# Editing a minibinder against a PadR family regulator

The surface this binder covers combines two main parts of its target, a bacterial DNA-binding transcriptional regulator of the PadR family. One is the N-terminal loop and the helix after it, where charged and nonpolar residues mix. The other is a leucine-rich stretch near the C-terminus.

Target sequence: MREFLRGAVRLHILHHAAEQEIHGAWMTEELARHGYAISPGTLYPTLHRLEAEGLLTSEQRTVDGRVRRVYRATEAGRAALAEDRRALAELARELLPDLD

Starting minibinder, 84 residues: AFNATPWRKWLFLFLLARAIARKNGISSAEFGRILESADDAAGGDDPEGDDIVFNEGADALKRKLGPDSEDVKELERVYRRLNA

A model of the two together, with the target as the first chain:
Amino acid sequence: MREFLRGAVRLHILHHAAEQEIHGAWMTEELARHGYAISPGTLYPTLHRLEAEGLLTSEQRTVDGRVRRVYRATEAGRAALAEDRRALAELARELLPDLD
Amino acid sequence: AFNATPWRKWLFLFLLARAIARKNGISSAEFGRILESADDAAGGDDPEGDDIVFNEGADALKRKLGPDSEDVKELERVYRRLNA
């Protein structure tokens, strides 16, 4: 997986999971709105890895007669999101001093 | 000196490119097509794939915005600095 896509997928997942429950199909559509084409073969392993790292938690839920796995950010997930955003902001300040 | 993890470096460059595209009137859909074409050129498992995607995307932006675009020059400068 391209490194920029790895980063974009991670940040979008953590951002939305911190605000609401998300599921894979919804996340695929959300990423596409932002110009990211991502396959289920990339998205689902990313969700599983973030859960294994303790950044997400999940449960199965029935929505409109379909069983779906929904994810939410943990405290650690919100902290990781904040750290990633801070690191990107630091790069922007270092490399783009005239953005202000 | 930039010890950013690989995904933070490439994501930063991507976000900058997207911001430049938006500033210059390139829609999200058009930017997505630029990325798809660049990704196709890079191939599926090329170890230098991120560099190829970036360079193809920057070339596409330059074709749309003109060779004298200050925004594209800035994007390329940031790329060189992060990969020096």

Every structure and binding effect here is computed rather than measured. Each candidate is made from the best design so far and compared with it.

## V53K

Binder V53, in helix 3, rests against target R2 and F4. Would you expect V53K to destabilise the complex?

Yes, the complex is predicted to be much less stable. The candidate has no reliable bound model, but lysine plausibly suits neither the nonpolar ring of target F4 nor the positive charge of R2.

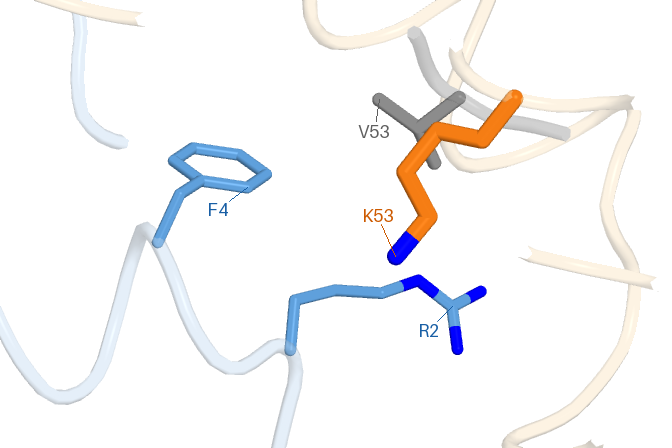
V53K laid onto the earlier design's pose, with the old side chain gray, the new one orange, and target R2 and F4 blue. These views use one predicted model apiece and draw its polar contacts as dashes; the discussion ignores those that don't recur across predictions.

## W7E and L11V

In binder helix 1, W7 touches target E3, G7, R10 and D84, while L11 meets target G7, A8 and L11. How would you rate W7E with L11V?

Very harmful to binding, most likely. No dependable arrangement of the complex emerges. Both side chains shrink and may cover the target less well, but neither can be blamed individually.

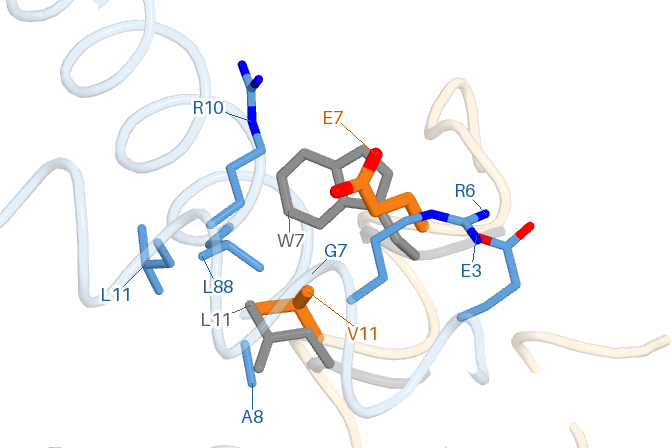
W7E and L11V with target E3, R6, G7, A8, R10, L11 and L88.

## G43Y

G43, in a binder loop, hydrogen-bonds to target R2 through its backbone. Would you keep G43Y or drop it?

Drop it; predicted binding suffers. The binder's placement becomes uncertain, so contacts offer no explanation. Perhaps the loop needs a backbone shape that glycine adopts more easily than tyrosine.

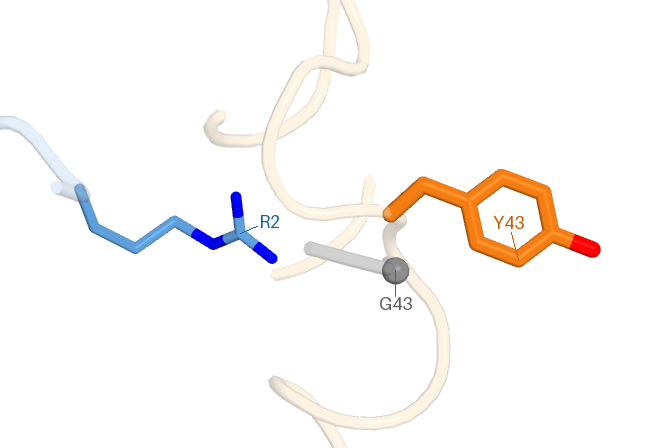
G43Y laid onto the earlier design's pose, beside target R2.

## V53D

V53D puts a negative charge where the binder's valine meets target R2 and F4. Would this candidate outcompete the best design so far?

No, it is predicted to lose by a wide margin, and it cannot be placed reliably on the target. Since both charges fare badly, nonpolar contact with target F4 probably matters more than pairing with R2.

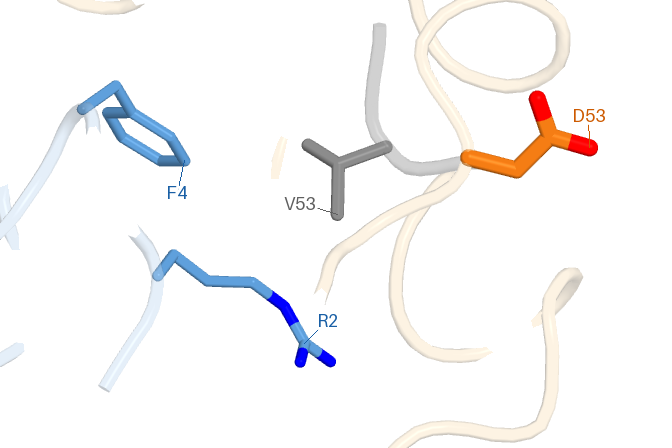
V53D laid onto the earlier design's pose, beside target R2 and F4.

## W7K

Binder W7 lies across target E3, G7, R10 and D84. Does W7K alone weaken or strengthen binding?

It greatly weakens predicted binding, leaving no trustworthy model of the complex. Although acidic partners are nearby, lysine may be repelled by target R10. This candidate cannot separate that effect from the loss of the ring.

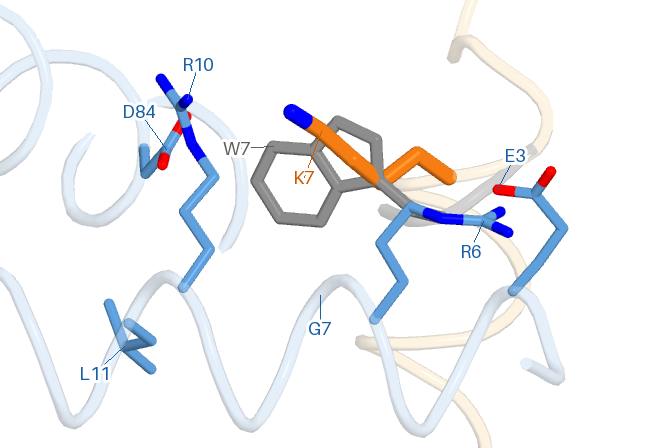
W7K with target E3, R6, G7, R10, L11 and D84.

## F14E

F14, in binder helix 1, sits against the aromatic rings of target F4 and Y36. Would you expect F14E to destabilise the complex?

No, the complex is predicted to be more stable, and F14E is carried forward. Glutamate touches target F4 and L5 and hydrogen-bonds to the backbone of L5, which may explain the gain: a carboxylate can accept a bond from an exposed backbone NH.

Elsewhere, binder L11 and L15 reach target L88, and binder P6 leaves target E3. Binder R18 trades hydrogen bonds with target H34 and Y36 for a bond to the G35 backbone.

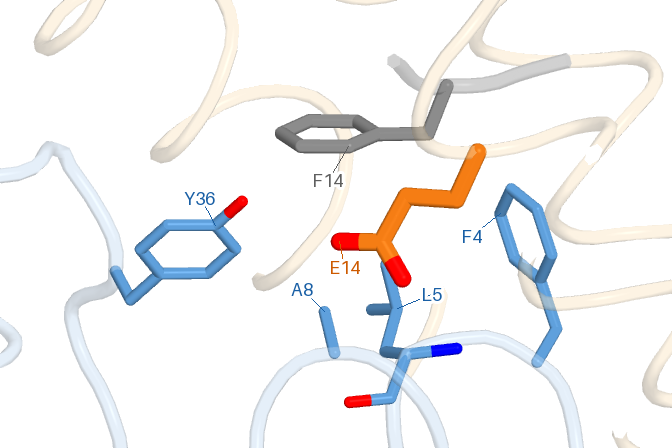
F14E with target F4, L5, A8 and Y36.

## R8Q

R8, in binder helix 1, forms a salt bridge with target D84 and touches A87. How would you rate R8Q for binding?

Beneficial, by prediction, so R8Q joins F14E. Glutamine hydrogen-bonds to target D84 and stays against A87, suggesting that a neutral polar partner suffices. Changes elsewhere may contribute: the binder's N3 backbone bonds to target R86 and binder V53 reaches target L5, though binder E36 leaves target A37.

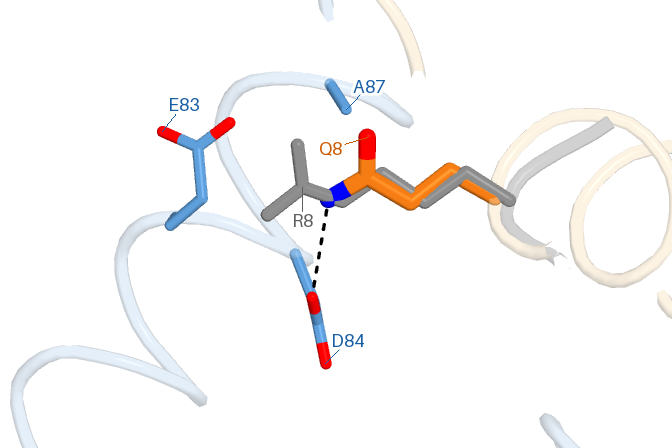
R8Q with target E83, D84 and A87.

## L11Y

Binder L11 now nestles among target G7, A8, L11 and L88. Would you keep L11Y or drop it?

Drop it; computed binding suffers. Tyrosine touches the same residues, but binder E14 loses its hydrogen bond to the target's L5 backbone. The larger ring may nudge that neighbouring contact out of alignment.

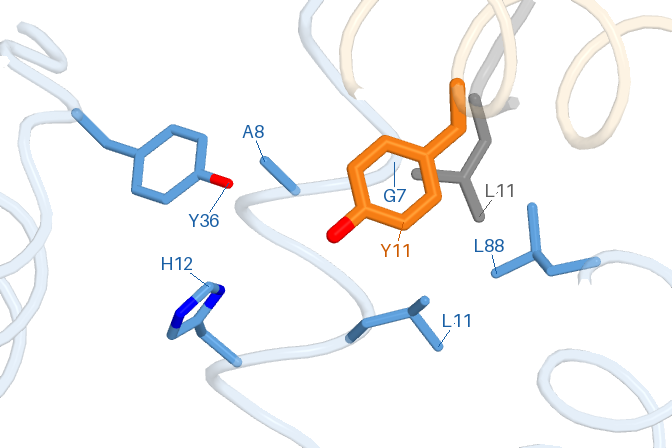
L11Y with target G7, A8, L11, H12, Y36 and L88.

## W7E and F12V

Binder W7 covers target E3, G7, R10 and D84. On the same helix, F12 lies against target L88, L91, A92, L95 and L96. Would a candidate with W7E and F12V outcompete the best design so far?

No, it is expected to lose heavily. Binder V12 reaches only target L88 and L91, while binder E7 touches only the like-charged target E3. Binder L11 and V53 also lose target L11 and L5, respectively. Poorer filling of the leucine-rich patch is a plausible cause, though the edits are not separated here.

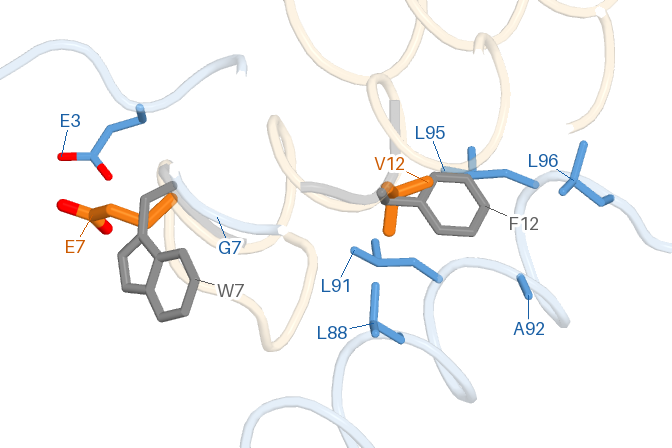
W7E and F12V with target E3, G7, L88, L91, A92, L95 and L96.

## E14L

Binder E14 contacts target F4, L5 and A8 and bonds to the L5 backbone. Does E14L weaken or strengthen binding?

It weakens modelled binding. Leucine touches target F4 and Y36, as phenylalanine does, and its side chain cannot hydrogen-bond. Among other shifts, binder N3 loses its bond to target R86, while binder R77 gains a bond to target L95. With glutamate ahead of both nonpolar residues, its backbone bond looks valuable.

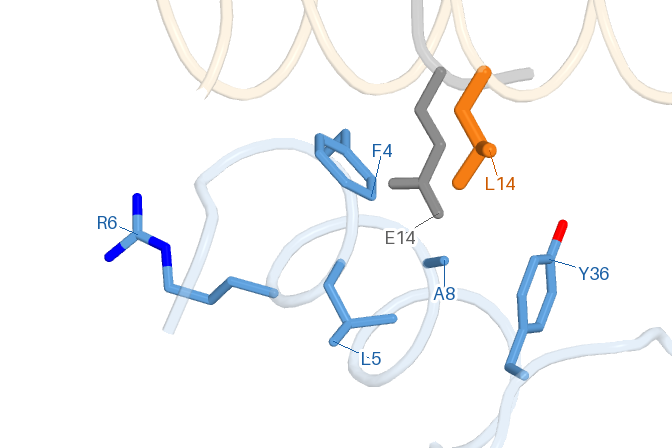
E14L with target F4, L5, R6, A8 and Y36.

## D50F

D50, in binder helix 3, touches target R2, E3 and F4. It hydrogen-bonds to the E3 and F4 backbone while sitting near E3's negative charge. Would you expect D50F to destabilise the complex?

Yes, predicted stability falls. Phenylalanine retains only contact with target F4. Binder W10 also loses target E3, and binder E14 lets go of target L5. Aspartate's backbone bonds apparently outweigh its charge repulsion.

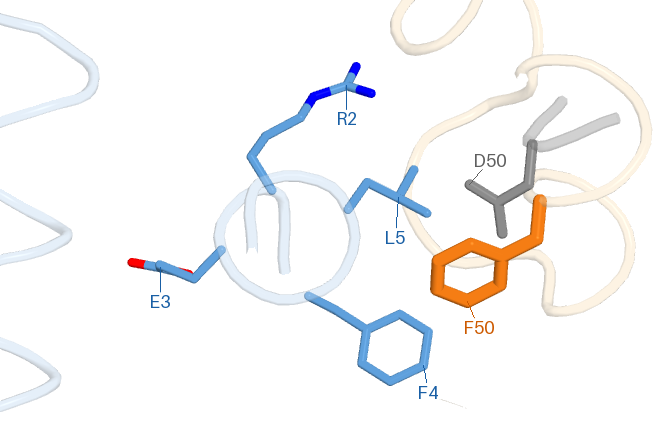
D50F with target R2, E3, F4 and L5.

## W7E and E74L

Binder W7 contacts target E3, G7, R10 and D84, and E74, in binder helix 4, leans on target L96. How would you rate W7E with E74L?

Beneficial to predicted binding, and both are carried forward. Binder E7 touches only target E3, whose charge it shares, while binder L74 stays against target L96. A better nonpolar match between the leucines could account for the gain, but neither edit is tested alone. The tryptophan, at least, appears dispensable in this combination.

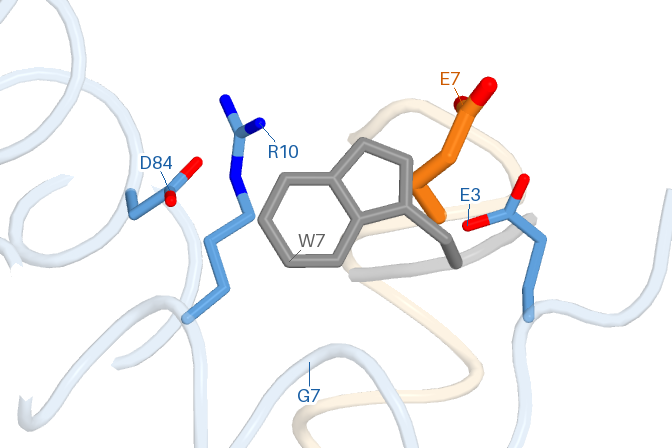
W7E with target E3, G7, R10 and D84.

## W10N

W10, in binder helix 1, lies against target E3 and F4. Would you keep W10N or drop it?

Drop it; binding is expected to suffer. Asparagine reaches only target F4. Binder E14 loses a bond to the target's A8 backbone, and binder D39 loses a salt bridge with target R6. The broad ring may help hold the target's N-terminal segment in place.

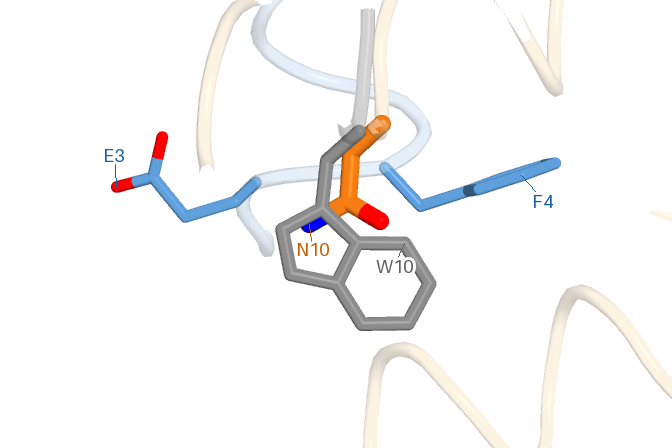
W10N with target E3 and F4.

## L35D

L35, in binder helix 2, meets target L5. Would the L35D candidate outcompete the best design so far?

No, it is predicted to fall far behind. Aspartate only grazes target L5 and R6. Binder E7 and W10 lose target E3, although binder S28 gains target G35. A short, charged side chain probably makes a poor partner for the target's leucine.

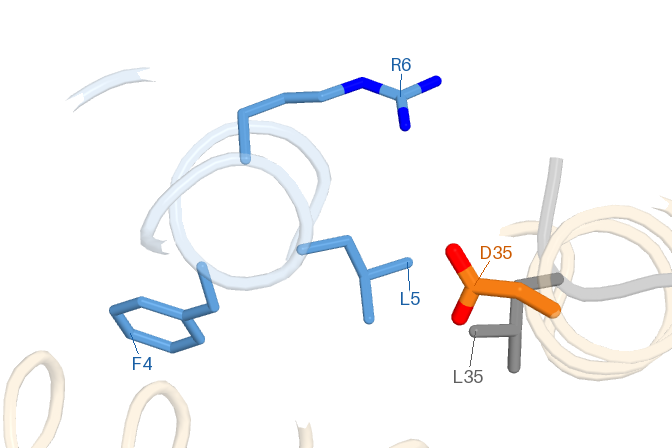
L35D with target F4, L5 and R6.

## V53M

Binder V53 now sits against target F4 and L5. Does V53M weaken or strengthen binding?

It weakens predicted binding. Methionine keeps those neighbours and adds target R2, so the contacts alone do not explain the result. Compact valine may simply fit better than a long, flexible chain.

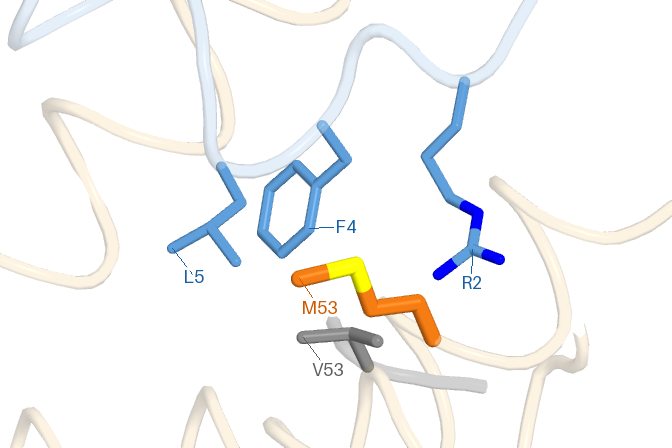
V53M with target R2, F4 and L5.

## A4F

A4, in the binder's opening loop, touches target L91. Would you expect A4F to destabilise the complex?

Yes, the complex is computed to be less stable. Phenylalanine spreads over target A87, E90 and L91, but binder F2 loses target L91 and binder N3 loses its backbone bond to target R86. The ring seems to gain contact at its neighbours' expense.

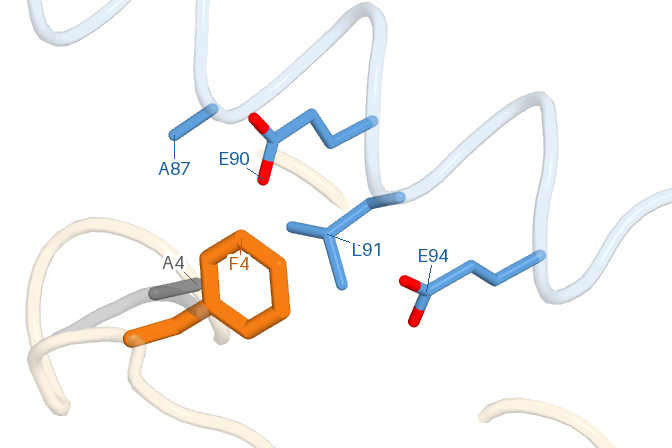
A4F with target A87, E90, L91 and E94.

## W7E, R8Q, F14E and E74L together

The overall best design carries these edits. It has a confidently modelled interface and is predicted to bind far better than the start.

Its sequence: AFNATPEQKWLFLELLARAIARKNGISSAEFGRILESADDAAGGDDPEGDDIVFNEGADALKRKLGPDSEDVKLLERVYRRLNA

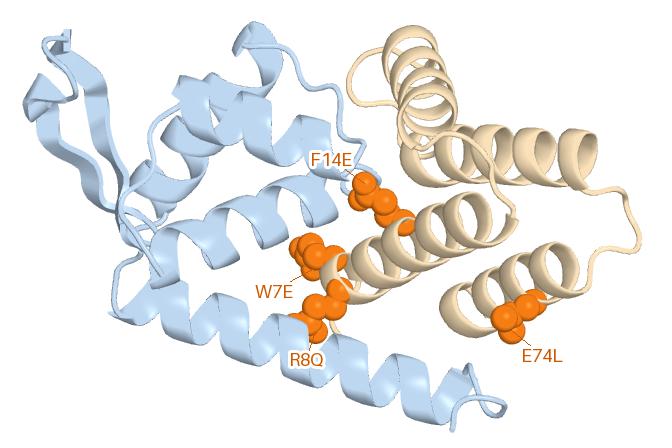
The whole final complex, with the target pale blue, the binder pale orange, and the side chains changed by W7E, R8Q, F14E and E74L as orange spheres.

Around the target's N-terminal segment, the predictions favor nonpolar packing combined with backbone hydrogen bonds. The binder supplies a broad aromatic at W10, aliphatic side chains at L11 and L35, and a compact one at V53. Its acidic E14 and D50 bond to the target's backbone, its D39 pairs with target R2 and R6, and its loop does better with G43 than with tyrosine.

Along the target's leucine-rich stretch, the favored design presents nonpolar F2, F12 and L74, a small A4, and a neutral, polar Q8 facing target E83 and D84. Support for binder E7, F12 and L74 comes only from paired edits, and binder F2 and D39 are untested.

The predictions argue against charge at binder position 53, aspartate at 35, lysine at 7, extra bulk at 4, 11 or 53, and nonpolar replacements for the acids at 14 and 50.